Reading side-chain swaps in an antibody against an archaeal ArsR regulator

The target is an ArsR family transcriptional regulator from Archaea, or possibly one domain of it: MSRKHRKTYREIRQLILDAFDSGERTVNDIAQTTGLTWRTVNLHLIYLLGTQKIEPVFISSYVKIYRKKTEPAKTISGGRR

The starting binder is an antibody Fv: VH: QVHLEESGGGLVKPGGSLRLSCVASGFDFSEYAMSWIRQAPGKGLEWLSYISSSGYITSNADSMKGRFTISRDNARSSLYLQVHSLRVEDTAVYYCARLPGDSRGSSKQFEHWGQGTLVTVSS VL: QSALTQPPSASGTPGQRVTISCSGSSSNIGRYEVHWYQQLPGTAPKLLIYSNNNRASGVPDRFSGSRSGTSASLAISGLRSEDEADYYCAAQDNGGTKWVFGTGTKVTVL

Modelled complex:
């Protein structure tokens, strides 16, 4: 059974999210880091904004900067003593 | 309670290879980027390599020149560093360290370190 | 050489103020925030200051940091014998997927 060679939308979104792990990003920053086209990045940023995975840092007519949205810290794996 | 534990160090001859491991617990490993950092005896800290939370993005220090390969297995909460063509100057304690899962400027970088694993390269 | 430049040593007597400089470039400190680490003998490094001037949990307020231009500074006021350690600065570099540490400063309490 042959597998698809193209990335799924889920995979593209995860790649874009990974690009934010190391800092705030413009659309161009993400495109360069991920190898995705500007159009593909912008399409998926709309989804990530709408699902609150990312948030804007600075928005102007010339540049838009985003970052990964932080969940409240619940990272303790239980109350081991 | 965040815990990182390195292993896989030891004595190796020049030209040899090792695979270093770092097992994580106390947090959701798949949400965090990771790095390897080393310290030669009596010397300073040297950043070596970075891997993003899902593993899609990696980066190495220029000094590694492709001799070191970082990888991760999120299902096993494990980080790896494959080291090839070892040289005497690679003798060091190798640490894994966690990067935050967000990119805000006030985020704590390398807040959690393992205890280190010693690699000794000697003929 | 990609390391951030720190003085190799600094010293003071108890109660004095010690400062440690950290010099970088436009590709690192000029663009990215600076973090500081304390390493006591025989131990792994511990985060001391993050994002230029924020103290990590449990760090006394006699530790402070600043960043200006392509340089950063760590200050230890009211120096105590337990402050005797190695200190390292660090920052991201080259588009934010690389990191660089300082050369390290040994602080001695006389």
């Amino acid at each position: 059974m042959s597998r698809k060679h193209r990335k799924t939308y889920r995979e593209i979104r995860q790649l874009i999210l990974d690009a934010f792990d190391s800092g705030e990003r413009t659309v161009n920053d993400i495109a360069q880091t991920t190898g995705l086209t500007w159009r593909t990045v912008n399409l998926h940023l709309i989804y990530l904004l709408g699902t609150q995975k990312i948030e804007p840092v600075f928005i102007s007519s010339y540049v838009k900067i985003y970052r990964k949205k932080t969940e409240p810290a619940k990272t303790i794996s239980g109350g081991r003593r | 309670q965040v815990h990182l534990e390195e292993s896989g160090g030891g004595l190796v001859k020049p030209g040899g290879s090792l695979r270093l491991s770092c097992v994580a617990s106390g947090f959701d490993f798949s949400e965090y980027a990771m790095s390897w950092i080393r310290q030669a005896p009596g010397k300073g800290l040297e950043w070596l390599s970075y891997i993003s939370s899902s593993g899609y993005i990696t980066s190495n220090a220029d000094s590694m020149k492709g001799r070191f390969t970082i990888s991760r297995d999120n299902a096993r909460s494990s980080l790896y560093l494959q080291v090839h063509s070892l040289r005497v100057e690679d003798t060091a304690v190798y640490y894994c360290a966690r990067l935050p899962g967000d990119s805000r400027g006030s985020s704590k970088q390398f807040e959690h370190w393992g205890q280190g694993t010693l690699v000794t390269v000697s003929s | 050489q990609s390391a951030l430049t720190q003085p190799p040593s600094a010293s003071g007597t108890p109660g004095q103020r010690v400062t440690i400089s950290c010099s970088g470039s436009s590709s690192n400190i000029g663009r990215y925030e600076v973090h500081w680490y304390q390493q006591l003998p025989g131990t792994a490094p511990k985060l001391l200051i993050y994002s230029n001037n924020n103290r990590a949990s449990g760090v006394p307020d006699r530790f402070s940091g600043s960043r200006s231009g392509t340089s950063a500074s760590l200050a230890i006021s009211g120096l105590r014998s337990e402050d005797e350690a190695d200190y390292y600065c660090a920052a991201q570099d080259n588009g934010g997927t690389k990191w660089v540490f300082g050369t390290g400063t040994k602080v001695t309490v006389l």

The site spans the target helix bearing Q14, L15, D18 and D21, the following loop at S22 and G23, nearby T33, and the stretch from R67 to T70. CDR-H2 lies against the helix, CDR-L3 meets S22, and CDR-H3 reaches toward R67. Binder residues are marked VH or VL, target residues are unmarked, and numbering runs sequentially along each chain. All structures and verdicts on binding come from computation, and none has been checked by experiment.

What follows from VH S54→N, in CDR-H2? The serine hydrogen-bonds to Q14 and D18 and packs against Q14. The modelled interface deteriorates sharply, and the starting design remains the current lead. Asparagine keeps the bonding to D18 but lets go of Q14, the pose shifts, and VH A33 comes away from D21. The loss of Q14 is a likely cause.

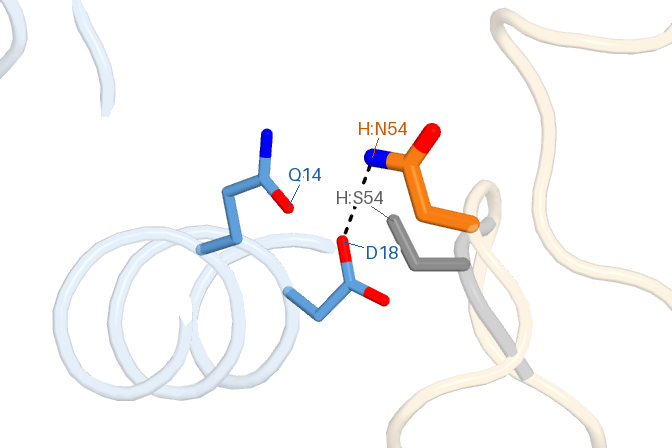
VH S54→N beside target Q14 and D18, with the old side chain in gray, the new one in orange and target residues in blue. Only one of the repeated predictions is pictured each time, with dashes for its possible hydrogen bonds; the text goes by what most predictions agree on, which may be fewer bonds.

How does VH Y32→H fare, at a CDR-H1 position with no steady target contact? This design is a better predicted binder and becomes the current lead. Histidine has no steady contact either, so the contacts do not explain the gain.

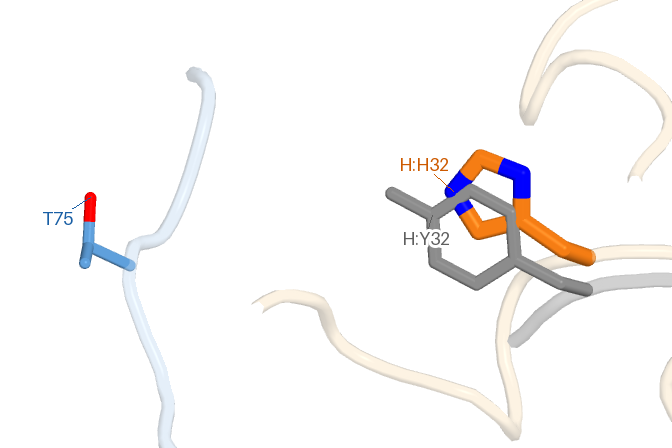
VH Y32→H, shown with target T75.

In CDR-L3, VL T97 only grazes S22, R25 and T33. What does VL T97→L do? Predicted binding is about level, and the swap is not kept. Leucine brushes S22 and T33, while the backbone of VL G96 loses its hydrogen bond to S22. This edge of the site seems to offer a hydrophobic side chain little to hold.

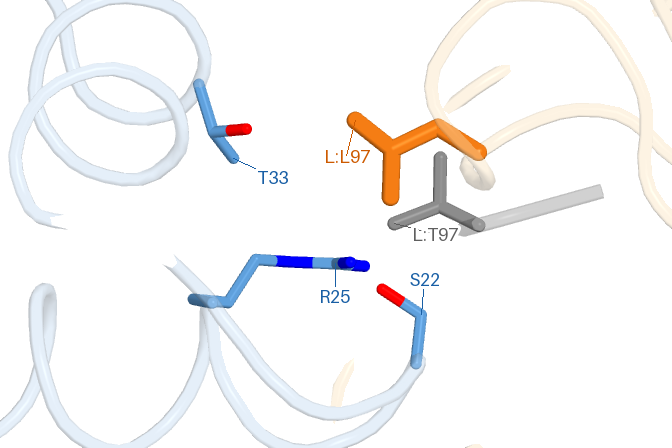
VL T97→L with target S22, R25 and T33.

VL W99, in the same loop, rests against S22. What is the effect of VL W99→Y? The modelled interface scarcely changes in quality, so tryptophan stays. The smaller ring only skims S22, and VH Y50 also loses its packing there. Aromatic contact with this serine apparently contributes little.

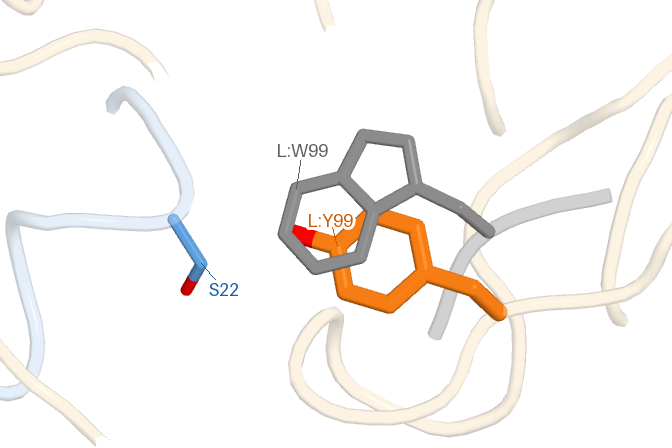
VL W99→Y next to target S22.

What about VH A33→I, in CDR-H1, where the alanine methyl packs against D21? The predicted effect is strongly negative, and alanine is retained. Isoleucine touches both D21 and S22, but the pose shifts: VH Y50 leaves S22, VH D102 leaves T70, and a salt bridge between VL R31 and D29 breaks. The branched side chain probably needs more room than there is, displacing the surrounding loops.

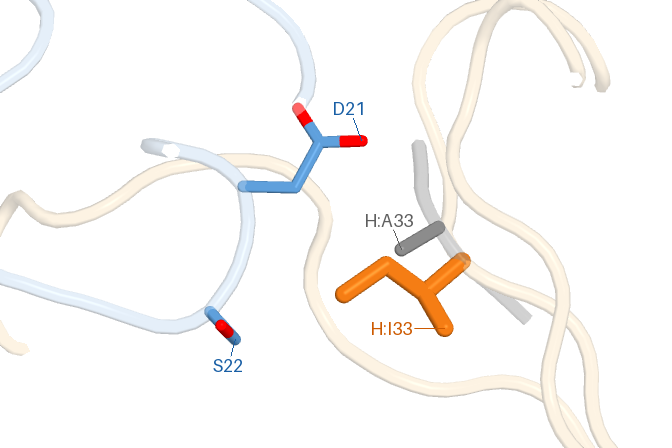
VH A33→I with target D21 and S22.

VH R104, in CDR-H3, forms a salt bridge with E55, hydrogen-bonds to T70 and packs against the like-charged R67. Where does VH R104→G leave the design? Predicted affinity is about the same, and the current lead stands. The pose shifts, and glycine makes only faint contact with T70. Relief from repulsion by R67 may offset the loss of the arginine's favorable contacts.

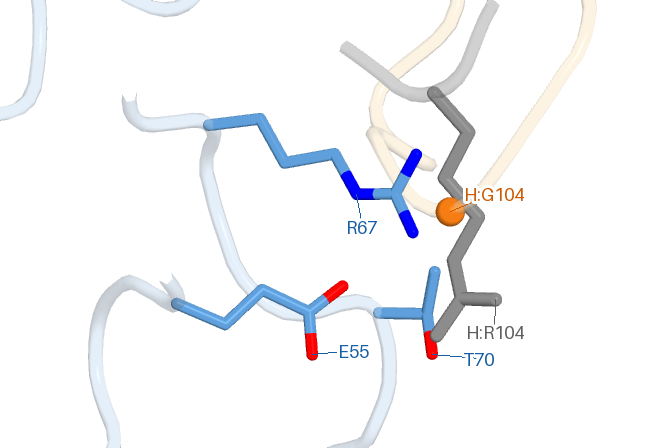
VH R104→G with target E55, R67 and T70.

How does the helix respond to VH Y56→K? This CDR-H2 tyrosine lies across Q14, L15 and D18, and its backbone bonds to D18. The swap is expected to reduce affinity greatly and is discarded. Lysine hardly reaches L15 and D18, VH S54 loses Q14, and the backbone of VH G55 loses D18. The broad ring likely covers the helix and steadies its own loop in a way that a flexible, charged chain cannot, even with an aspartate nearby.

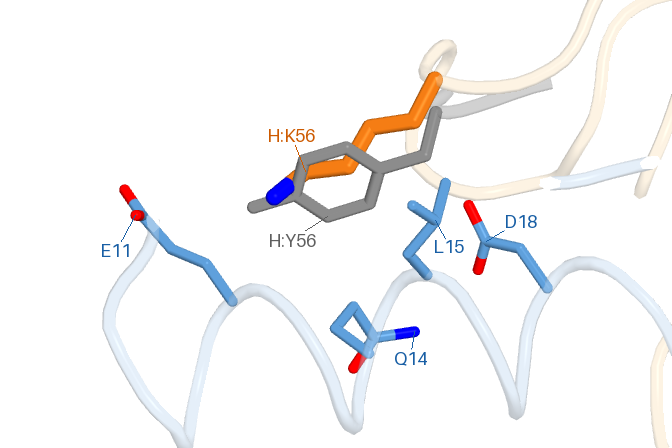
VH Y56→K with target E11, Q14, L15 and D18.

Back in CDR-H1, VH D28 has no lasting contact with the target. What comes of VH D28→V? The predicted effect is neutral, and aspartate stays. Valine just brushes R81 at the target's C-terminus, probably too peripheral a contact to matter.

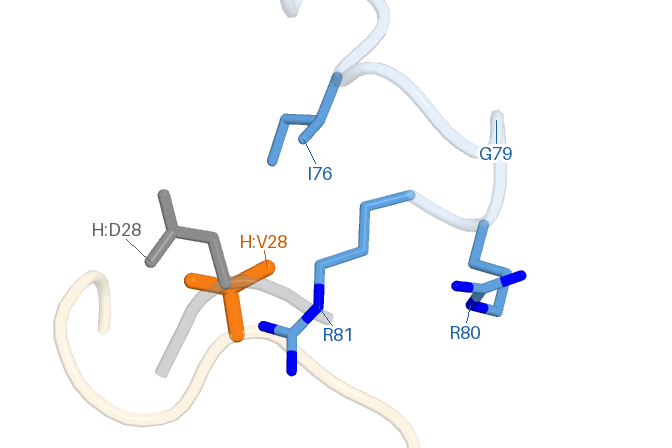
VH D28→V with target I76, G79, R80 and R81.

What happens with VH G105→A, where the CDR-H3 glycine lightly touches R67? Modelled binding holds steady, and the current lead is unchanged. Alanine has no stable target contact, which suggests that the loop can accommodate a methyl here but has no use for it.

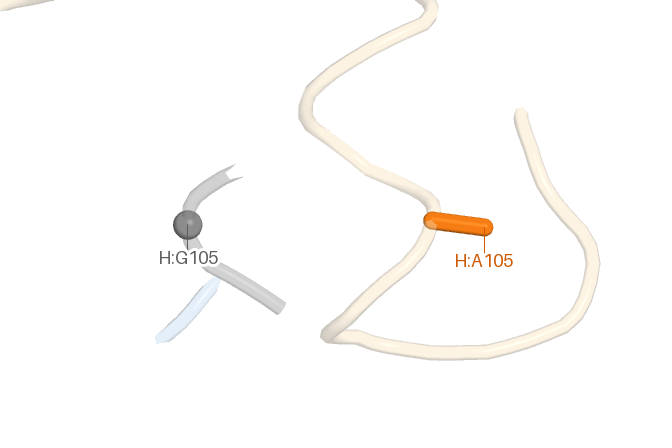
VH G105→A, with the old binder laid onto the new pose and no target residue close enough to draw.

VH D102, also in CDR-H3, hydrogen-bonds to T70 and packs against it. How does VH D102→I compare? It is a poorer predicted binder and is dropped. Isoleucine only grazes T70, and VH Y50 loses contact with S22. A bulkier hydrophobic side chain, unable to hydrogen-bond, seems ill suited to these polar surroundings.

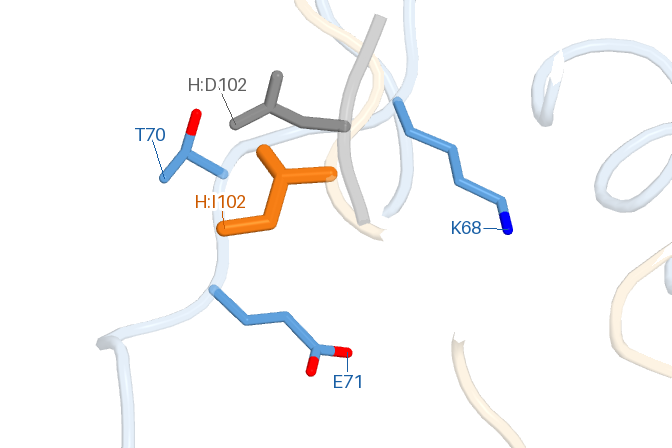
VH D102→I with target K68, T70 and E71.

What is expected of VH F27→L, given that this CDR-H1 phenylalanine makes no regular contact with the target? The prediction hardly moves, so phenylalanine remains. Leucine also stays clear of the target and presumably fills a similar hydrophobic role within the antibody.

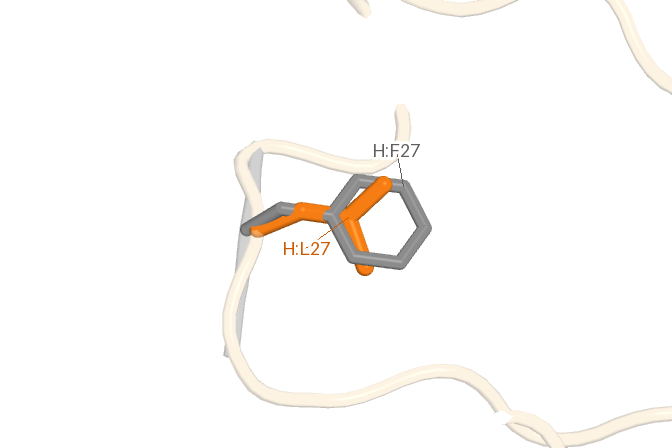
VH F27→L, with the old binder laid onto the new pose and no target residue near enough to show.

How does VH A33→L play out, replacing the alanine that sits against D21? The modelled interface deteriorates severely, and the swap is rejected. No reliable pose emerges, so new contacts cannot be described. Together with the isoleucine result, this suggests that the space beside D21 is too tight for a large aliphatic side chain, wherever it branches.

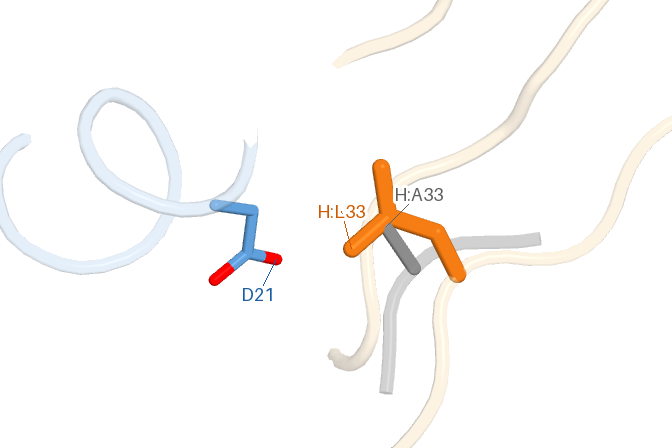
VH A33→L with target D21.

VH G26, at the start of CDR-H1, has no persistent target contact. What does VH G26→Q bring? Expected affinity is essentially unchanged, and glycine is kept. Glutamine finds no steady partner either, as one might expect of a position outside the interface.

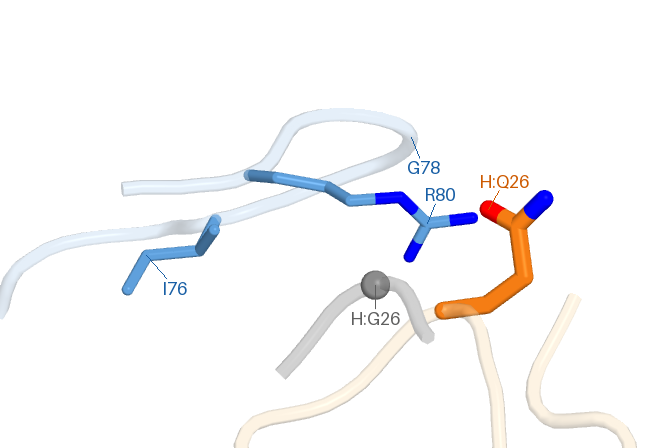
VH G26→Q with target I76, G78 and R80.

What results from VH S54→Y, at the serine that packs on Q14 and hydrogen-bonds to Q14 and D18? The modelled interface improves, and this design takes over as the current lead. Tyrosine gives up the side-chain hydrogen bonds but keeps the backbone bond to D18 and packs against Q14. The gain comes despite the loss of contacts from VH Y50 and VL G96 to S22, and from VL R31 to D29. Serine and tyrosine both touch Q14 whereas asparagine does not, so covering that glutamine probably matters most here, and a flat ring may do it better.

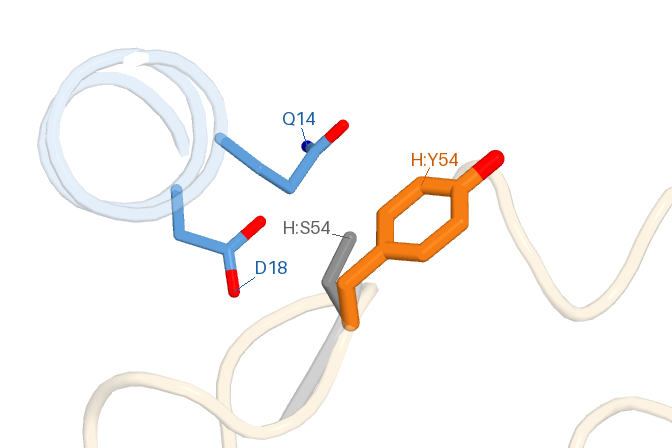
VH S54→Y with target Q14 and D18.

In the current lead, VH S103 of CDR-H3 packs against R67. What does VH S103→G do to the design? It is expected to enhance affinity, and it joins VH H32 and VH Y54 in the current lead. Glycine forms a backbone-to-backbone hydrogen bond with D21. The backbone of VH G101 now bonds to K68, and VH R104 gains a salt bridge with E55 and a bond to the K68 backbone. Removing the side chain likely lets the loop bend and settle closer to the target.

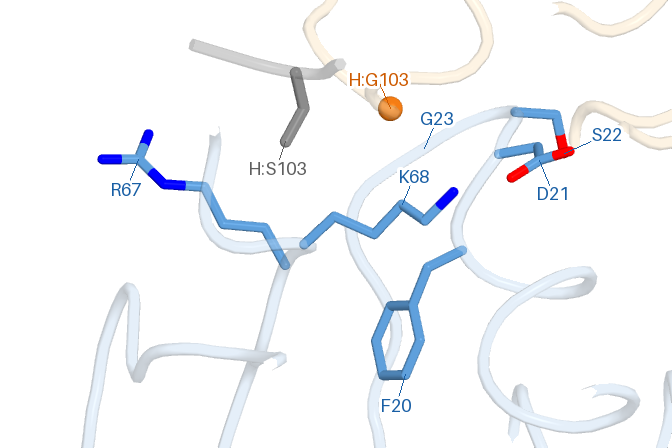
VH S103→G with target F20, D21, S22, G23, R67 and K68.

VH S52, in CDR-H2, sits against D18 and hydrogen-bonds to it. What is the outcome of VH S52→N? The design is a far poorer predicted binder, with no dependable pose, and serine stays. Asparagine can also donate hydrogen bonds, but its longer side chain probably cannot fit where the loop wraps around D18.

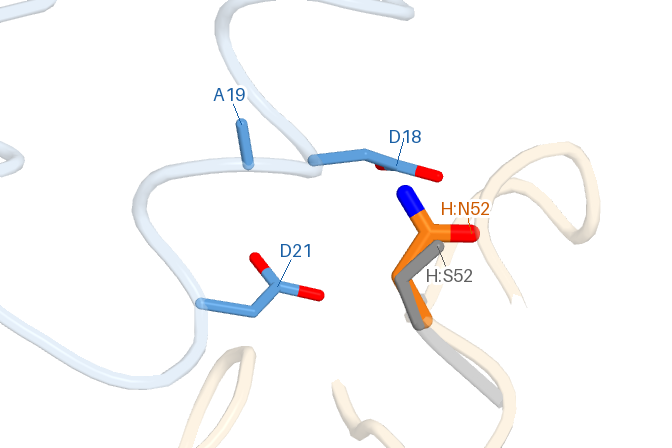
VH S52→N, laid onto the earlier design's pose, with target D18, A19 and D21.

What about VH G103→N, at the glycine whose backbone pairs with that of D21? The predicted effect is negative, and glycine remains in the current lead. Asparagine loses that bond and only skims G23, E24, R67 and K68, while the backbone of VL G95 loses its bond to R25. As with serine, a side chain here seems to obstruct the loop's close approach.

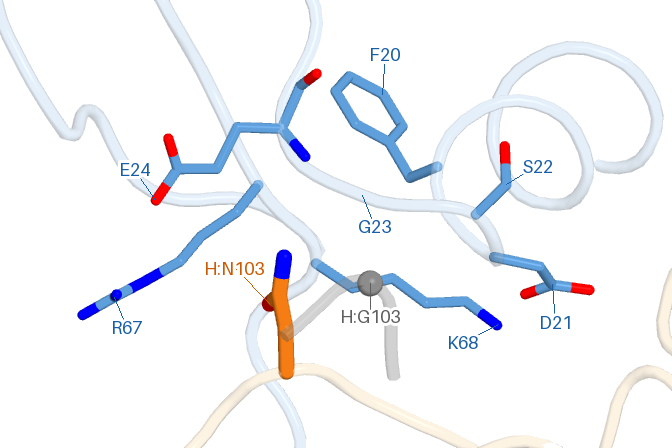
VH G103→N with target F20, D21, S22, G23, E24, R67 and K68.

With glycine beside it, VH D102 only lightly touches F20, D21, K68 and T70. How does VH D102→Y turn out? The swap is expected to reduce affinity and is not carried forward. Tyrosine packs against E71, but VH G101 loses its bond to K68, VH G103 its bond to D21, and VH R104 its salt bridge with E55. Since isoleucine also lowers predicted binding, a compact polar residue may matter here more for the seating of the loop than for its own contacts.

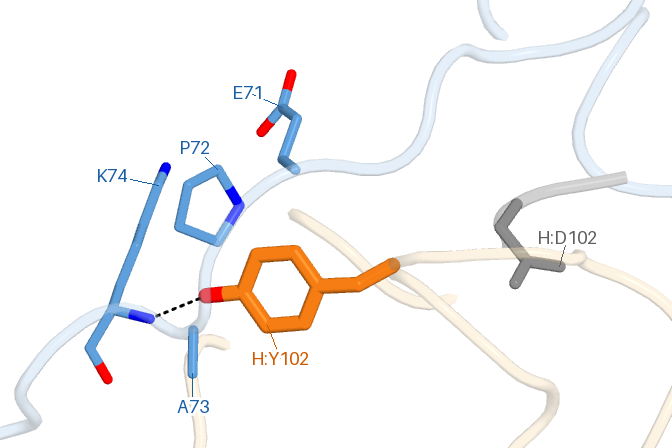
VH D102→Y, with the old binder laid onto the new pose, beside target E71, P72, A73 and K74.

The best design overall carries VH Y32→H, VH S54→Y and VH S103→G. It is a far better predicted binder than the starting design, and its interface is modelled with confidence: VH: QVHLEESGGGLVKPGGSLRLSCVASGFDFSEHAMSWIRQAPGKGLEWLSYISSYGYITSNADSMKGRFTISRDNARSSLYLQVHSLRVEDTAVYYCARLPGDGRGSSKQFEHWGQGTLVTVSS VL: QSALTQPPSASGTPGQRVTISCSGSSSNIGRYEVHWYQQLPGTAPKLLIYSNNNRASGVPDRFSGSRSGTSASLAISGLRSEDEADYYCAAQDNGGTKWVFGTGTKVTVL

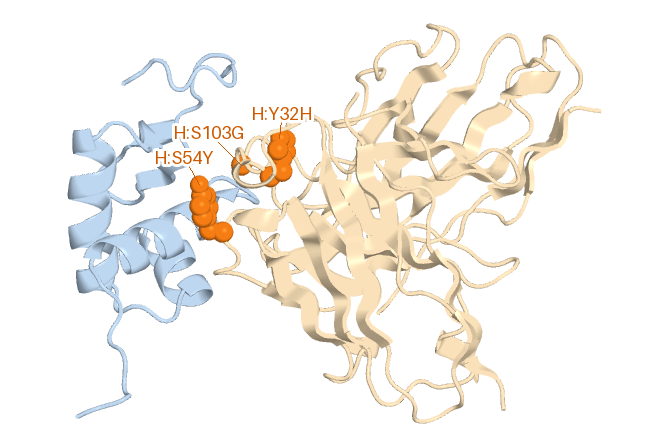
The whole final complex, with the target in pale blue, the binder in pale orange and the side chains that differ from the start as orange spheres.

The predictions favor a binder that holds the target helix closely with CDR-H2. VH S52 and the backbone of VH Y54, G55 and Y56 hydrogen-bond to D18, VH S53 bonds to D21, and VH I57 packs against D18, A19 and T33. Aromatic rings suit VH 54 and VH 56, where they cover Q14 and L15, while small side chains suit the close quarters at VH 52 and VH 33. In CDR-H3, the models favor glycine at VH 103 and aspartate at VH 102, an arrangement that brings the loop's backbone to D21 and K68. Histidine is preferred to tyrosine at VH 32, for reasons the contacts do not reveal.

The swaps tried at VH 26, 27, 28 and 105 and at VL 97 and 99 make little predicted difference. Nor does removing the arginine at VH 104, though that result predates glycine at VH 103. The predictions argue against large aliphatic residues at VH 33, asparagine at VH 52 or VH 54, lysine at VH 56, hydrophobic bulk at VH 102, and even a modest side chain at VH 103.